# Mutating a nanobody against a phosphohistidine phosphatase

A histidine on a helix, with leucines beside it and charged side chains farther out, marks the site on this Actinomycetes phosphohistidine phosphatase where a nanobody (VHH) is modelled to sit. Nothing was tested at the bench: all structures and effects on binding are computed predictions.

Target sequence: MKTLVLLRHAKAETENELGDHLRALSAKGRTQAARLGELIRAETEVDTVLVSSALRTKETYRLLSAEEAEWPSGTSMDALYEAGPRELMDILGELPEDKTSVMVVGHEPTMSSLAHLLHDAKDEIAQQIRLGVPTATACVIDVPVAWSELERNSCHVRAVIRPED

Starting nanobody: QVQLQESGGGLVQAGGSLRLSCAASGSTSGILFTGWYRQAPGKEREQVAGIFDDGSTRYADSVKGRFTISRDNDTVYLQMNSLKPEDTAVYYCAALALDVEDGFPTQPYWGQGTQVTVSS

Here is the predicted structure of the unmutated complex.
């Protein structure tokens, strides 16, 4: 059983004159991010982290991982900045199969769309994520297949977690 | 507070090279990103390349493979190879930082700009 965590970055400022990819976390976002680490670790260990190249996703991971030395180094990927759910699924499909607990720190609508695409039921969780998730929200997903075998309805979202419960 | 000083601009023939430098001073430990931007007459300013505090980089499609951004301590460099007349612009260094007192993002810091002119 593999685990996939799809995390939408924490709340960010609405603009930056240096470009959208440089929108920094807001004060609220920094508070959210600092609390995510323990919430995620309560659900799963994480051995691999892929982070969009945007500042807000980088800051989200840096803050959530700041207090514990056992978080892995995040891999910054420019491809995640604009990836749709199918592109993200392709990226995950190329992961080494010995990586058993993977977190992606990315953007809406892709985080919730991929979580919904992979989910194997039409239940309350499916409704919860169908139209999007708030900032700093992680979908914790059980992956009973190889990364190379990810497809529609092949996984199970077991939890949707965020700092305010 | 962060101050940025650019250098290395000038006139160069097409196909030539230039290396721009951006020296940062002041409260530099909070810098999250340093980037190069350029503005040609009558055009909007565009990002050319950037480097984050973790060392990761981004490039505009128009310069990929020709330009390289790098950092050595508080100085960020832009190596520009295979220059084309369309690269002619004023090049500005910009940085985004956190305020050391409260950890909140500051307004971006900008250098004064350095002219790059690529002749045919």
């Amino acid at each position: 059983m593999k685990t996939l965590v799809l995390l939408r970055h924490a709340k960010a400022e609405t603009e930056n004159e240096l470009g959208d990819h440089l929108r920094a976390l807001s004060a609220k976002g920094r508070t959210q991010a600092a609390r995510l680490g323990e919430l995620i670790r309560a659900e799963t260990e994480v051995d691999t982290v892929l982070v969009s190249s945007a500042l807000r996703t980088k800051e989200t991971y840096r803050l959530l991982s700041a207090e514990e030395a056992e978080w892995p180094s995040g891999t910054s990927m420019d491809a995640l900045y604009e990836a749709g759910p199918r592109e993200l699924m392709d990226i995950l499909g190329e992961l080494p199969e010995d990586k058993t607990s993977v977190m992606v720190v990315g953007h809406e609508p892709t985080m919730s769309s991929l979580a919904h695409l992979l989910h194997d039921a039409k239940d309350e969780i499916a409704q919860q994520i169908r139209l999007g998730v708030p900032t700093a929200t992680a979908c914790v997903i059980d992956v009973p297949v190889a990364w190379s075998e990810l497809e529609r309805n092949s996984c199970h979202v077991r939890a949707v977690i965020r700092p305010e419960d | 507070q962060v101050q940025l000083q650019e250098s290395g601009g000038g006139l160069v023939q097409a196909g030539g090279s230039l290396r721009l430098s951006c020296a940062a001073s002041g409260s530099t430990s909070g810098i999250l990103f340093t980037g190069w931007y350029r503005q040609a007459p009558g055009k909007e300013r565009e990002q050319v390349a950037g480097i984050f505090d973790d060392g990761s980089t981004r490039y505009a499609d128009s310069v990929k493979g020709r330009f390289t951004i790098s950092r050595d301590n508080d100085t960020v460099y832009l190596q520009m190879n295979s220059l084309k007349p369309e690269d002619t612009a004023v090049y500005y260094c910009a940085a985004l930082a956190l305020d050391v007192e409260d950890g909140f993002p500051t307004q971006p810091y900008w250098g004064q700009g350095t002219q790059v002119t690529v002749s045919s």

Numbering is sequential along each chain and follows no antibody scheme. Every mutation is in the nanobody, and each mutant is made from and compared with the template, the best design so far.

1. What does D53S/L98R do, given that Asp53 in CDR2 has no steady partner and Leu98 in CDR3 rests against target Arg30? Result: predicted affinity hardly changes, and the template stays. Arg98 forms a salt bridge with target Glu59, but repulsion from the target's nearby Arg30 and Arg62 may cancel the benefit.

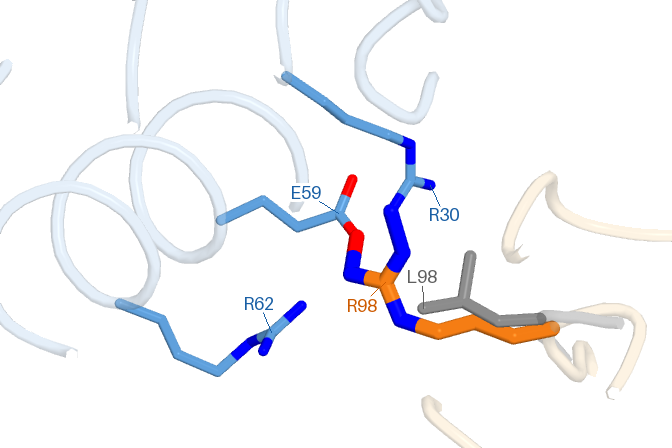
L98R, with the old side chain gray, the new one orange, and target Arg30, Glu59 and Arg62 blue. Dashes in these pictures mark polar contacts in a single prediction; only those that persist from model to model count as bonds in the text.

2. In CDR2, Phe52 lies against target Leu22, Leu55 and Lys58, and Ser56 hydrogen-bonds to that lysine. How does F52E/S56Y fare? Result: the modelled interaction gets weaker. Glu52 pairs with target Lys58 and Tyr56 hydrogen-bonds to target Asp78, so new polar contacts alone do not guarantee a gain.

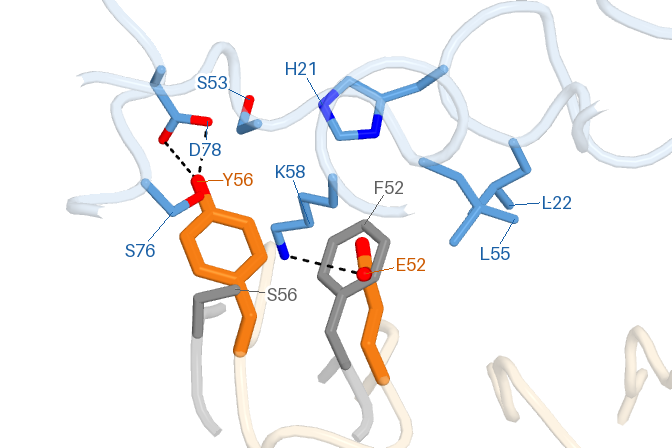
F52E/S56Y with target Leu22, Leu55, Lys58 and Asp78.

3. Arg58 in CDR2 leans on the target's His21, hydrogen-bonds to its Ser53 and forms a salt bridge with its Asp78. What follows from S56A/R58N, which also removes the hydroxyl bonded to target Lys58? Result: the mutant is predicted to bind far worse. It cannot be placed reliably on the target; losing the arginine is a plausible cause.

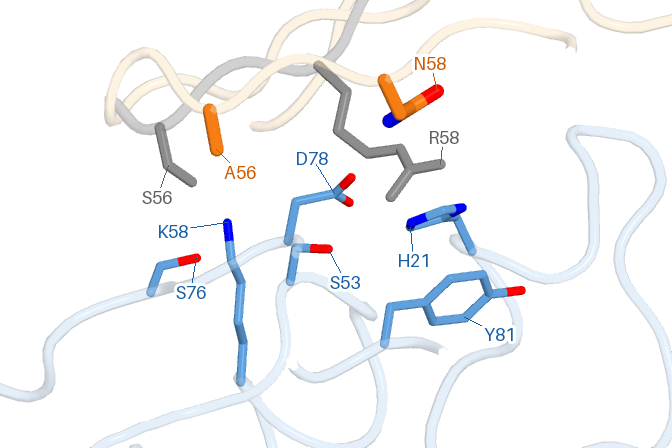
S56A/R58N with target His21, Ser53, Lys58 and Asp78.

4. What if F52N alone puts a small amide where the ring meets target Leu22, Leu55 and Lys58? Result: affinity is expected to stay about level, and the template is retained. Asn52 only grazes target His21. New contacts elsewhere, including nanobody Pro105 against target Leu55, may compensate.

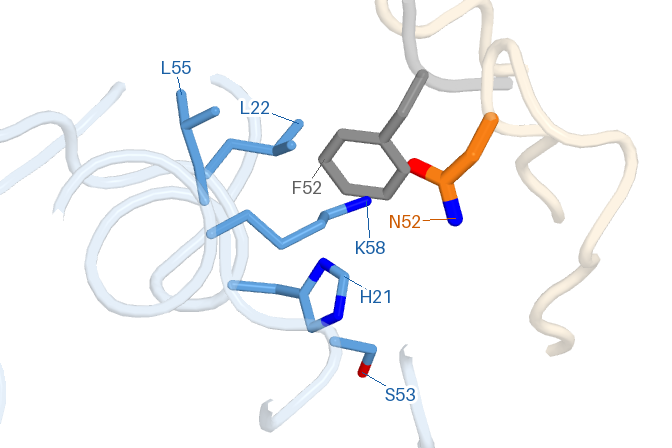
F52N with target His21, Leu22, Leu55 and Lys58.

5. In CDR3, Leu96 brushes target Asn16, Leu18, Leu22 and Leu55, while Leu98 meets target Arg30. What comes of L96F/L98E? Result: the pair is expected to reduce affinity sharply. No dependable arrangement emerges. The ring may crowd its neighbours, or the glutamate may be repelled by target Glu59.

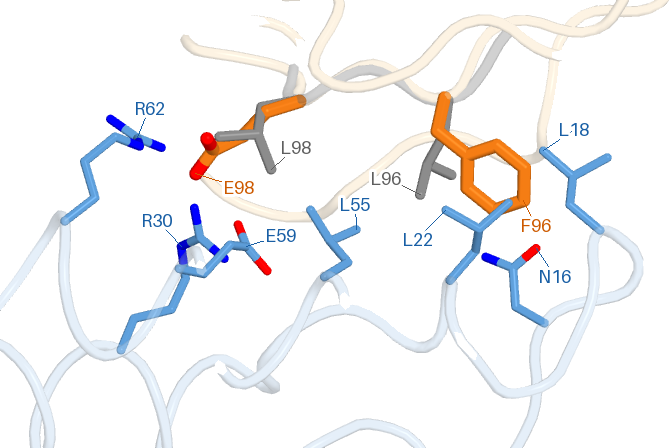
L96F/L98E laid onto the template's pose, with target Leu18, Arg30 and Glu59.

6. What happens when R58D reverses the charge of the side chain touching target His21, Ser53 and Asp78? Result: the modelled interaction gets much weaker. The geometry is uncertain, but a short acid would probably lose the arginine's contacts and repel target Asp78.

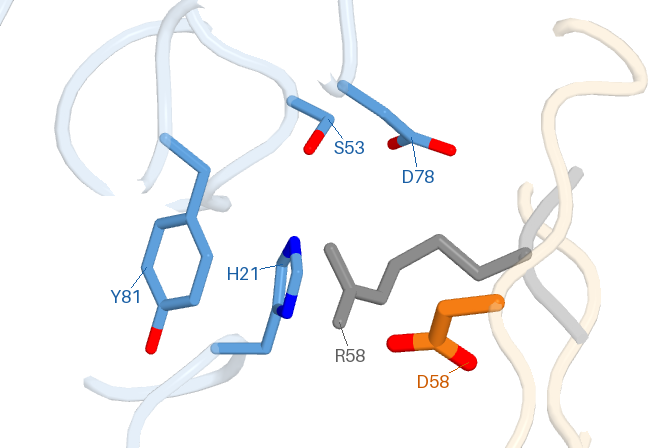
R58D with target His21, Ser53, Asp78 and Tyr81.

7. Phe33 in CDR1 shares target Leu22 with Phe52, which also reaches target Leu55 and Lys58. How does F33M/F52Y compare? Result: it is predicted to bind worse. Both new residues still touch that shared leucine, and Tyr52 hydrogen-bonds to target His21 while framework Gln47 loses its bond there. The hydroxyl may merely trade one bond for another.

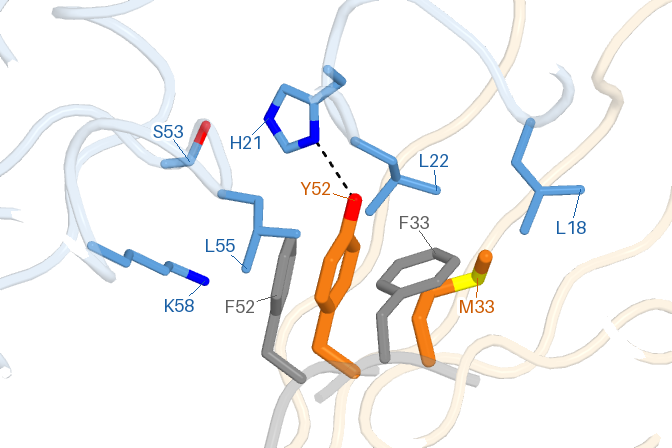
F33M/F52Y with target His21, Leu22, Leu55 and Lys58.

8. What is the effect of F52L, which offers target Leu22, Leu55 and Lys58 a branched hydrocarbon instead of a ring? Result: it is expected to reduce affinity. Leu52 only skims target His21, Leu22 and Ser53. Since asparagine is tolerated here, hydrophobicity alone does not seem to explain this position.

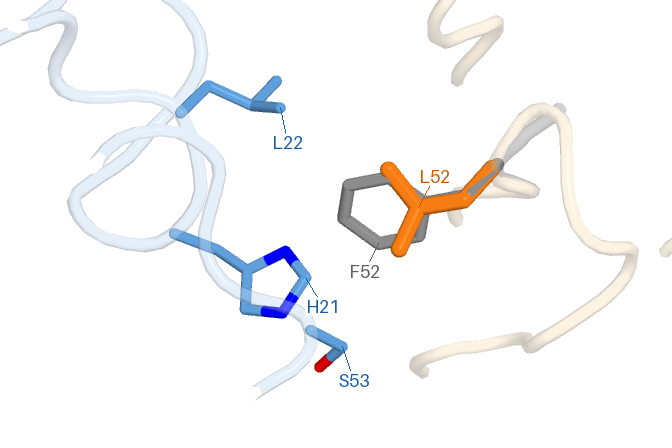
F52L, with the template laid onto the new pose, beside target His21, Leu22 and Ser53.

9. And F33I, which replaces the CDR1 ring lying on target Leu22? Result: the modelled interaction weakens. Ile33 keeps that contact, while nanobody Gln47 loses its bond to target His21. That bond also vanishes in neutral mutants, so the cause is unclear; a flat ring may simply fit better.

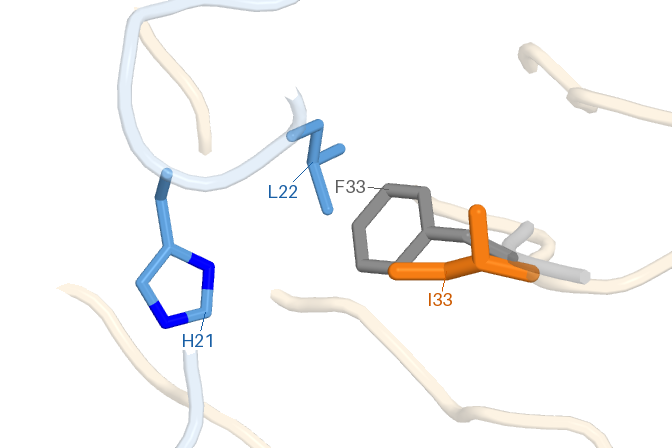
F33I with target His21 and Leu22.

10. Ser56 hydrogen-bonds to target Lys58, and Val100 in CDR3 has no lasting contact. Where does S56T/V100A lead? Result: the mutant is predicted to bind better and becomes the template. Thr56 rests on target Ser76, and nanobody Phe33 and Phe52 now reach target His21. Threonine's extra methyl may improve the fit, though neither mutation is tested alone.

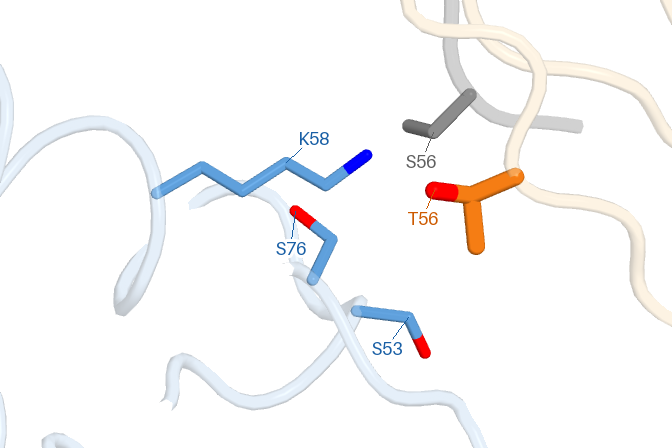
S56T with target Ser53, Lys58 and Ser76.

11. With Phe33 and Phe52 both against target His21 and Leu22, and Phe52 also on target Lys58, what does F33L/F52S do? Result: predicted binding is far worse. The complex has no trustworthy geometry, perhaps because removing both rings leaves too little surface to cover this helix.

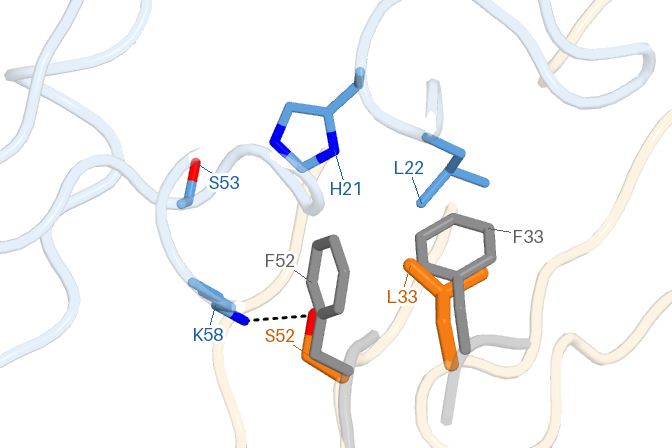
F33L/F52S with target His21, Leu22 and Lys58.

12. Ala94, at the base of CDR3, touches target Leu18, and Phe33 covers target His21 and Leu22. What about F33D/A94N? Result: the modelled interaction becomes much weaker. No reliable placement is found, plausibly because burying polar groups against leucines strips away their water without offering hydrogen bonds in return.

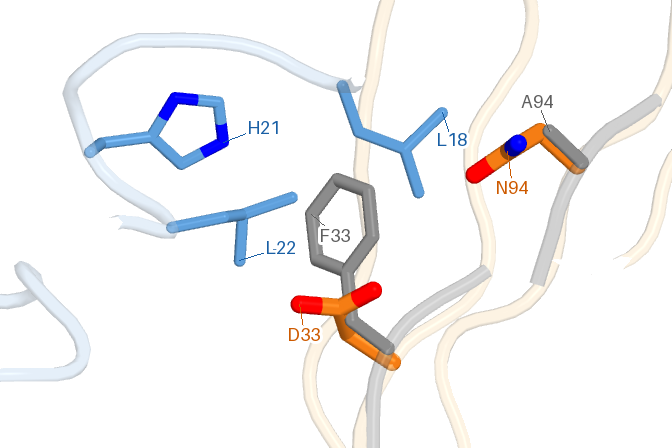
F33D/A94N laid onto the template's pose, with target Leu18, His21 and Leu22.

13. Arg58 now lies along target His21 and Tyr81 and pairs with target Asp78. What changes with R58K? Result: the mutation is expected to reduce affinity. Lys58 keeps the salt bridge and the histidine contact but loses the tyrosine, suggesting that arginine's broad, flat tip matters along with its charge.

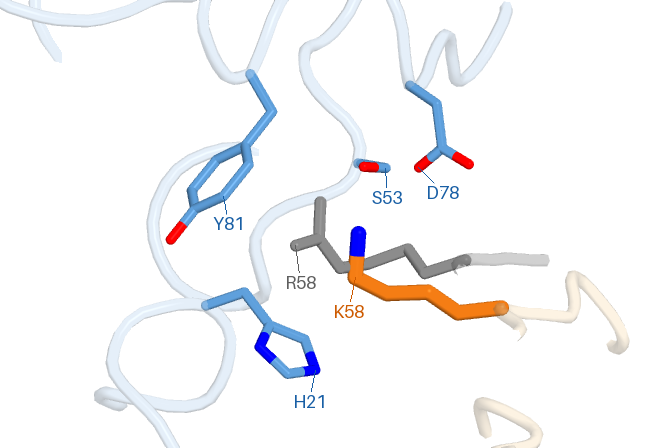
R58K with target His21, Asp78 and Tyr81.

14. Pro108 in CDR3 sits against target Glu17 and Leu18. How does P108A turn out? Result: it is expected to enhance affinity, and it joins the template. Ala108 keeps both partners, while the backbone of nanobody Thr106 gains a hydrogen bond to target Glu13. Removing proline's rigid ring may let the loop settle more comfortably.

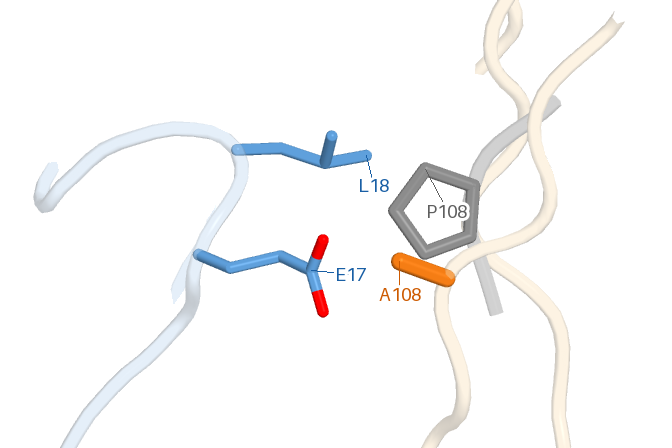
P108A with target Glu17 and Leu18.

15. In this template Phe33 touches target Leu22, and Phe52 touches target Leu22, Leu55 and Lys58. What does F33W/F52K bring? Result: the mutant is predicted to bind much worse. Its position is unresolved. Tryptophan may be too bulky, or the new lysine may repel target Lys58.

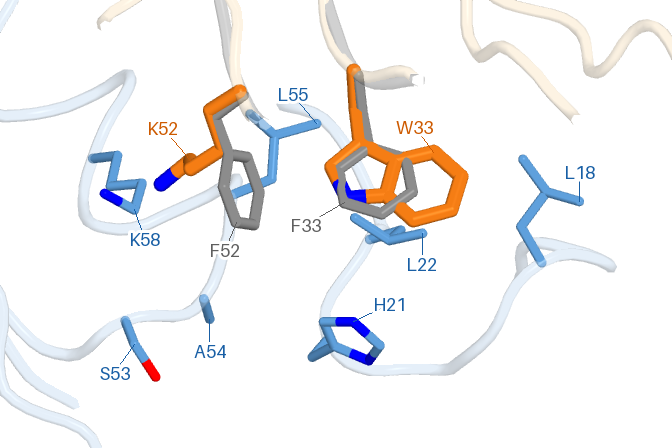
F33W/F52K laid onto the template's pose, with target Leu22, Leu55 and Lys58.

16. Thr106 hydrogen-bonds to target Glu13, and Phe52 still covers target Leu22, Leu55 and Lys58. How does F52V/T106E fare? Result: the modelled interaction gets weaker. Val52 makes only glancing contact, and Glu106 lies against target Ala24 and Leu55, close to the target's Glu59. Lost packing, charge repulsion or both could be responsible.

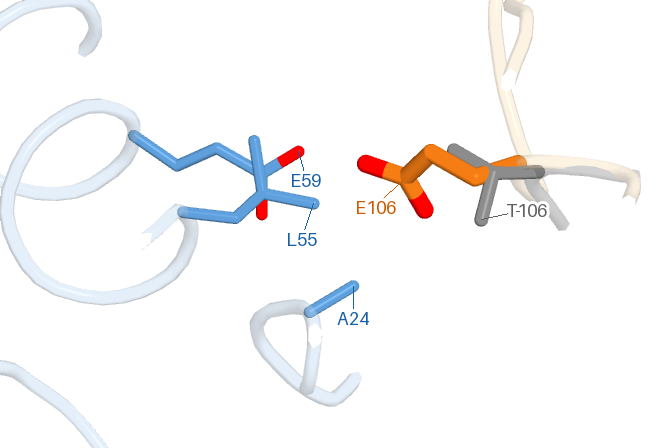
T106E, with the template laid onto the new pose, beside target Ala24, Leu55 and Glu59.

17. Leu32 in CDR1 meets target Leu55, while Thr106 holds target Glu13. What follows from L32I/T106N? Result: predicted affinity is essentially unchanged, so the template stays. Ile32 preserves the leucine contact. Asn106 has no steady partner, which suggests that the bonds to target Glu13 are dispensable.

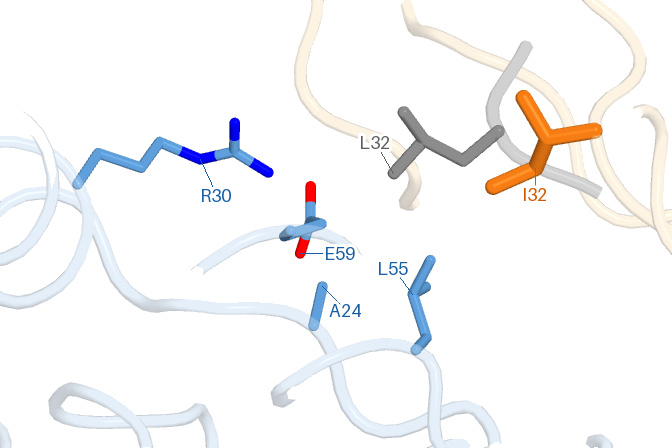
L32I with target Ala24, Arg30, Leu55 and Glu59.

18. Leu98 now only brushes target Arg30, as Pro105 does target Glu13. What happens with L98R/P105K? Result: the modelled interaction gets stronger, and this mutant becomes the template. Arg98 lies against target Arg30 despite their like charges and forms a salt bridge with target Glu59; Lys105 scarcely reaches target Glu13. The bridge may help, but it also appears in the neutral D53S/L98R mutant, so the gain could depend on Lys105, on keeping Asp53 or on the intervening mutations.

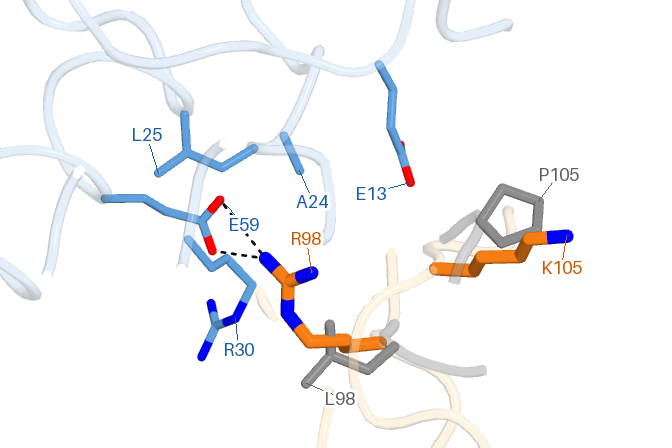
L98R/P105K with target Glu13, Arg30 and Glu59.

This last template is the best design overall. It carries S56T/L98R/V100A/P105K/P108A, has a confidently modelled interface and is predicted to bind far better than the starting nanobody.

Final sequence: QVQLQESGGGLVQAGGSLRLSCAASGSTSGILFTGWYRQAPGKEREQVAGIFDDGTTRYADSVKGRFTISRDNDTVYLQMNSLKPEDTAVYYCAALARDAEDGFKTQAYWGQGTQVTVSS

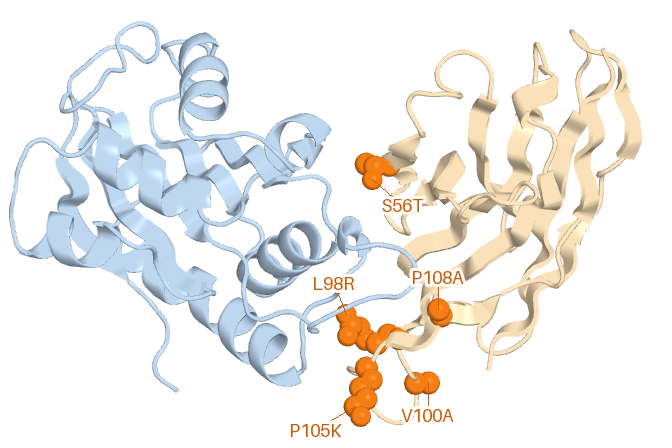
The final complex, with the target pale blue, the nanobody pale orange and the side chains that differ from the start as orange spheres.

What does this target want from a binder? The predictions favor arginine at nanobody position 58, against target His21 and Asp78; lysine falls short and aspartate fares far worse. They favor phenylalanines at 33 and 52 over target Leu22, although asparagine is tolerated at 52. Nanobody Tyr37, Ala94, Leu96 and Trp110 surround target Leu18, and either leucine or isoleucine at 32 covers target Leu55.

Around this core, the favored design matches charges: its Asp53, Asp54 and Arg98 meet target Arg62, Lys58 and Glu59, respectively. Alanine is preferred to proline at 108, while Thr56 with Ala100, and Arg98 with Lys105, are supported only as pairs. The predictions argue against replacing both phenylalanines at once, putting polar groups at 33 and 94 together, or bringing acids near target Asp78 and, less certainly, Glu59.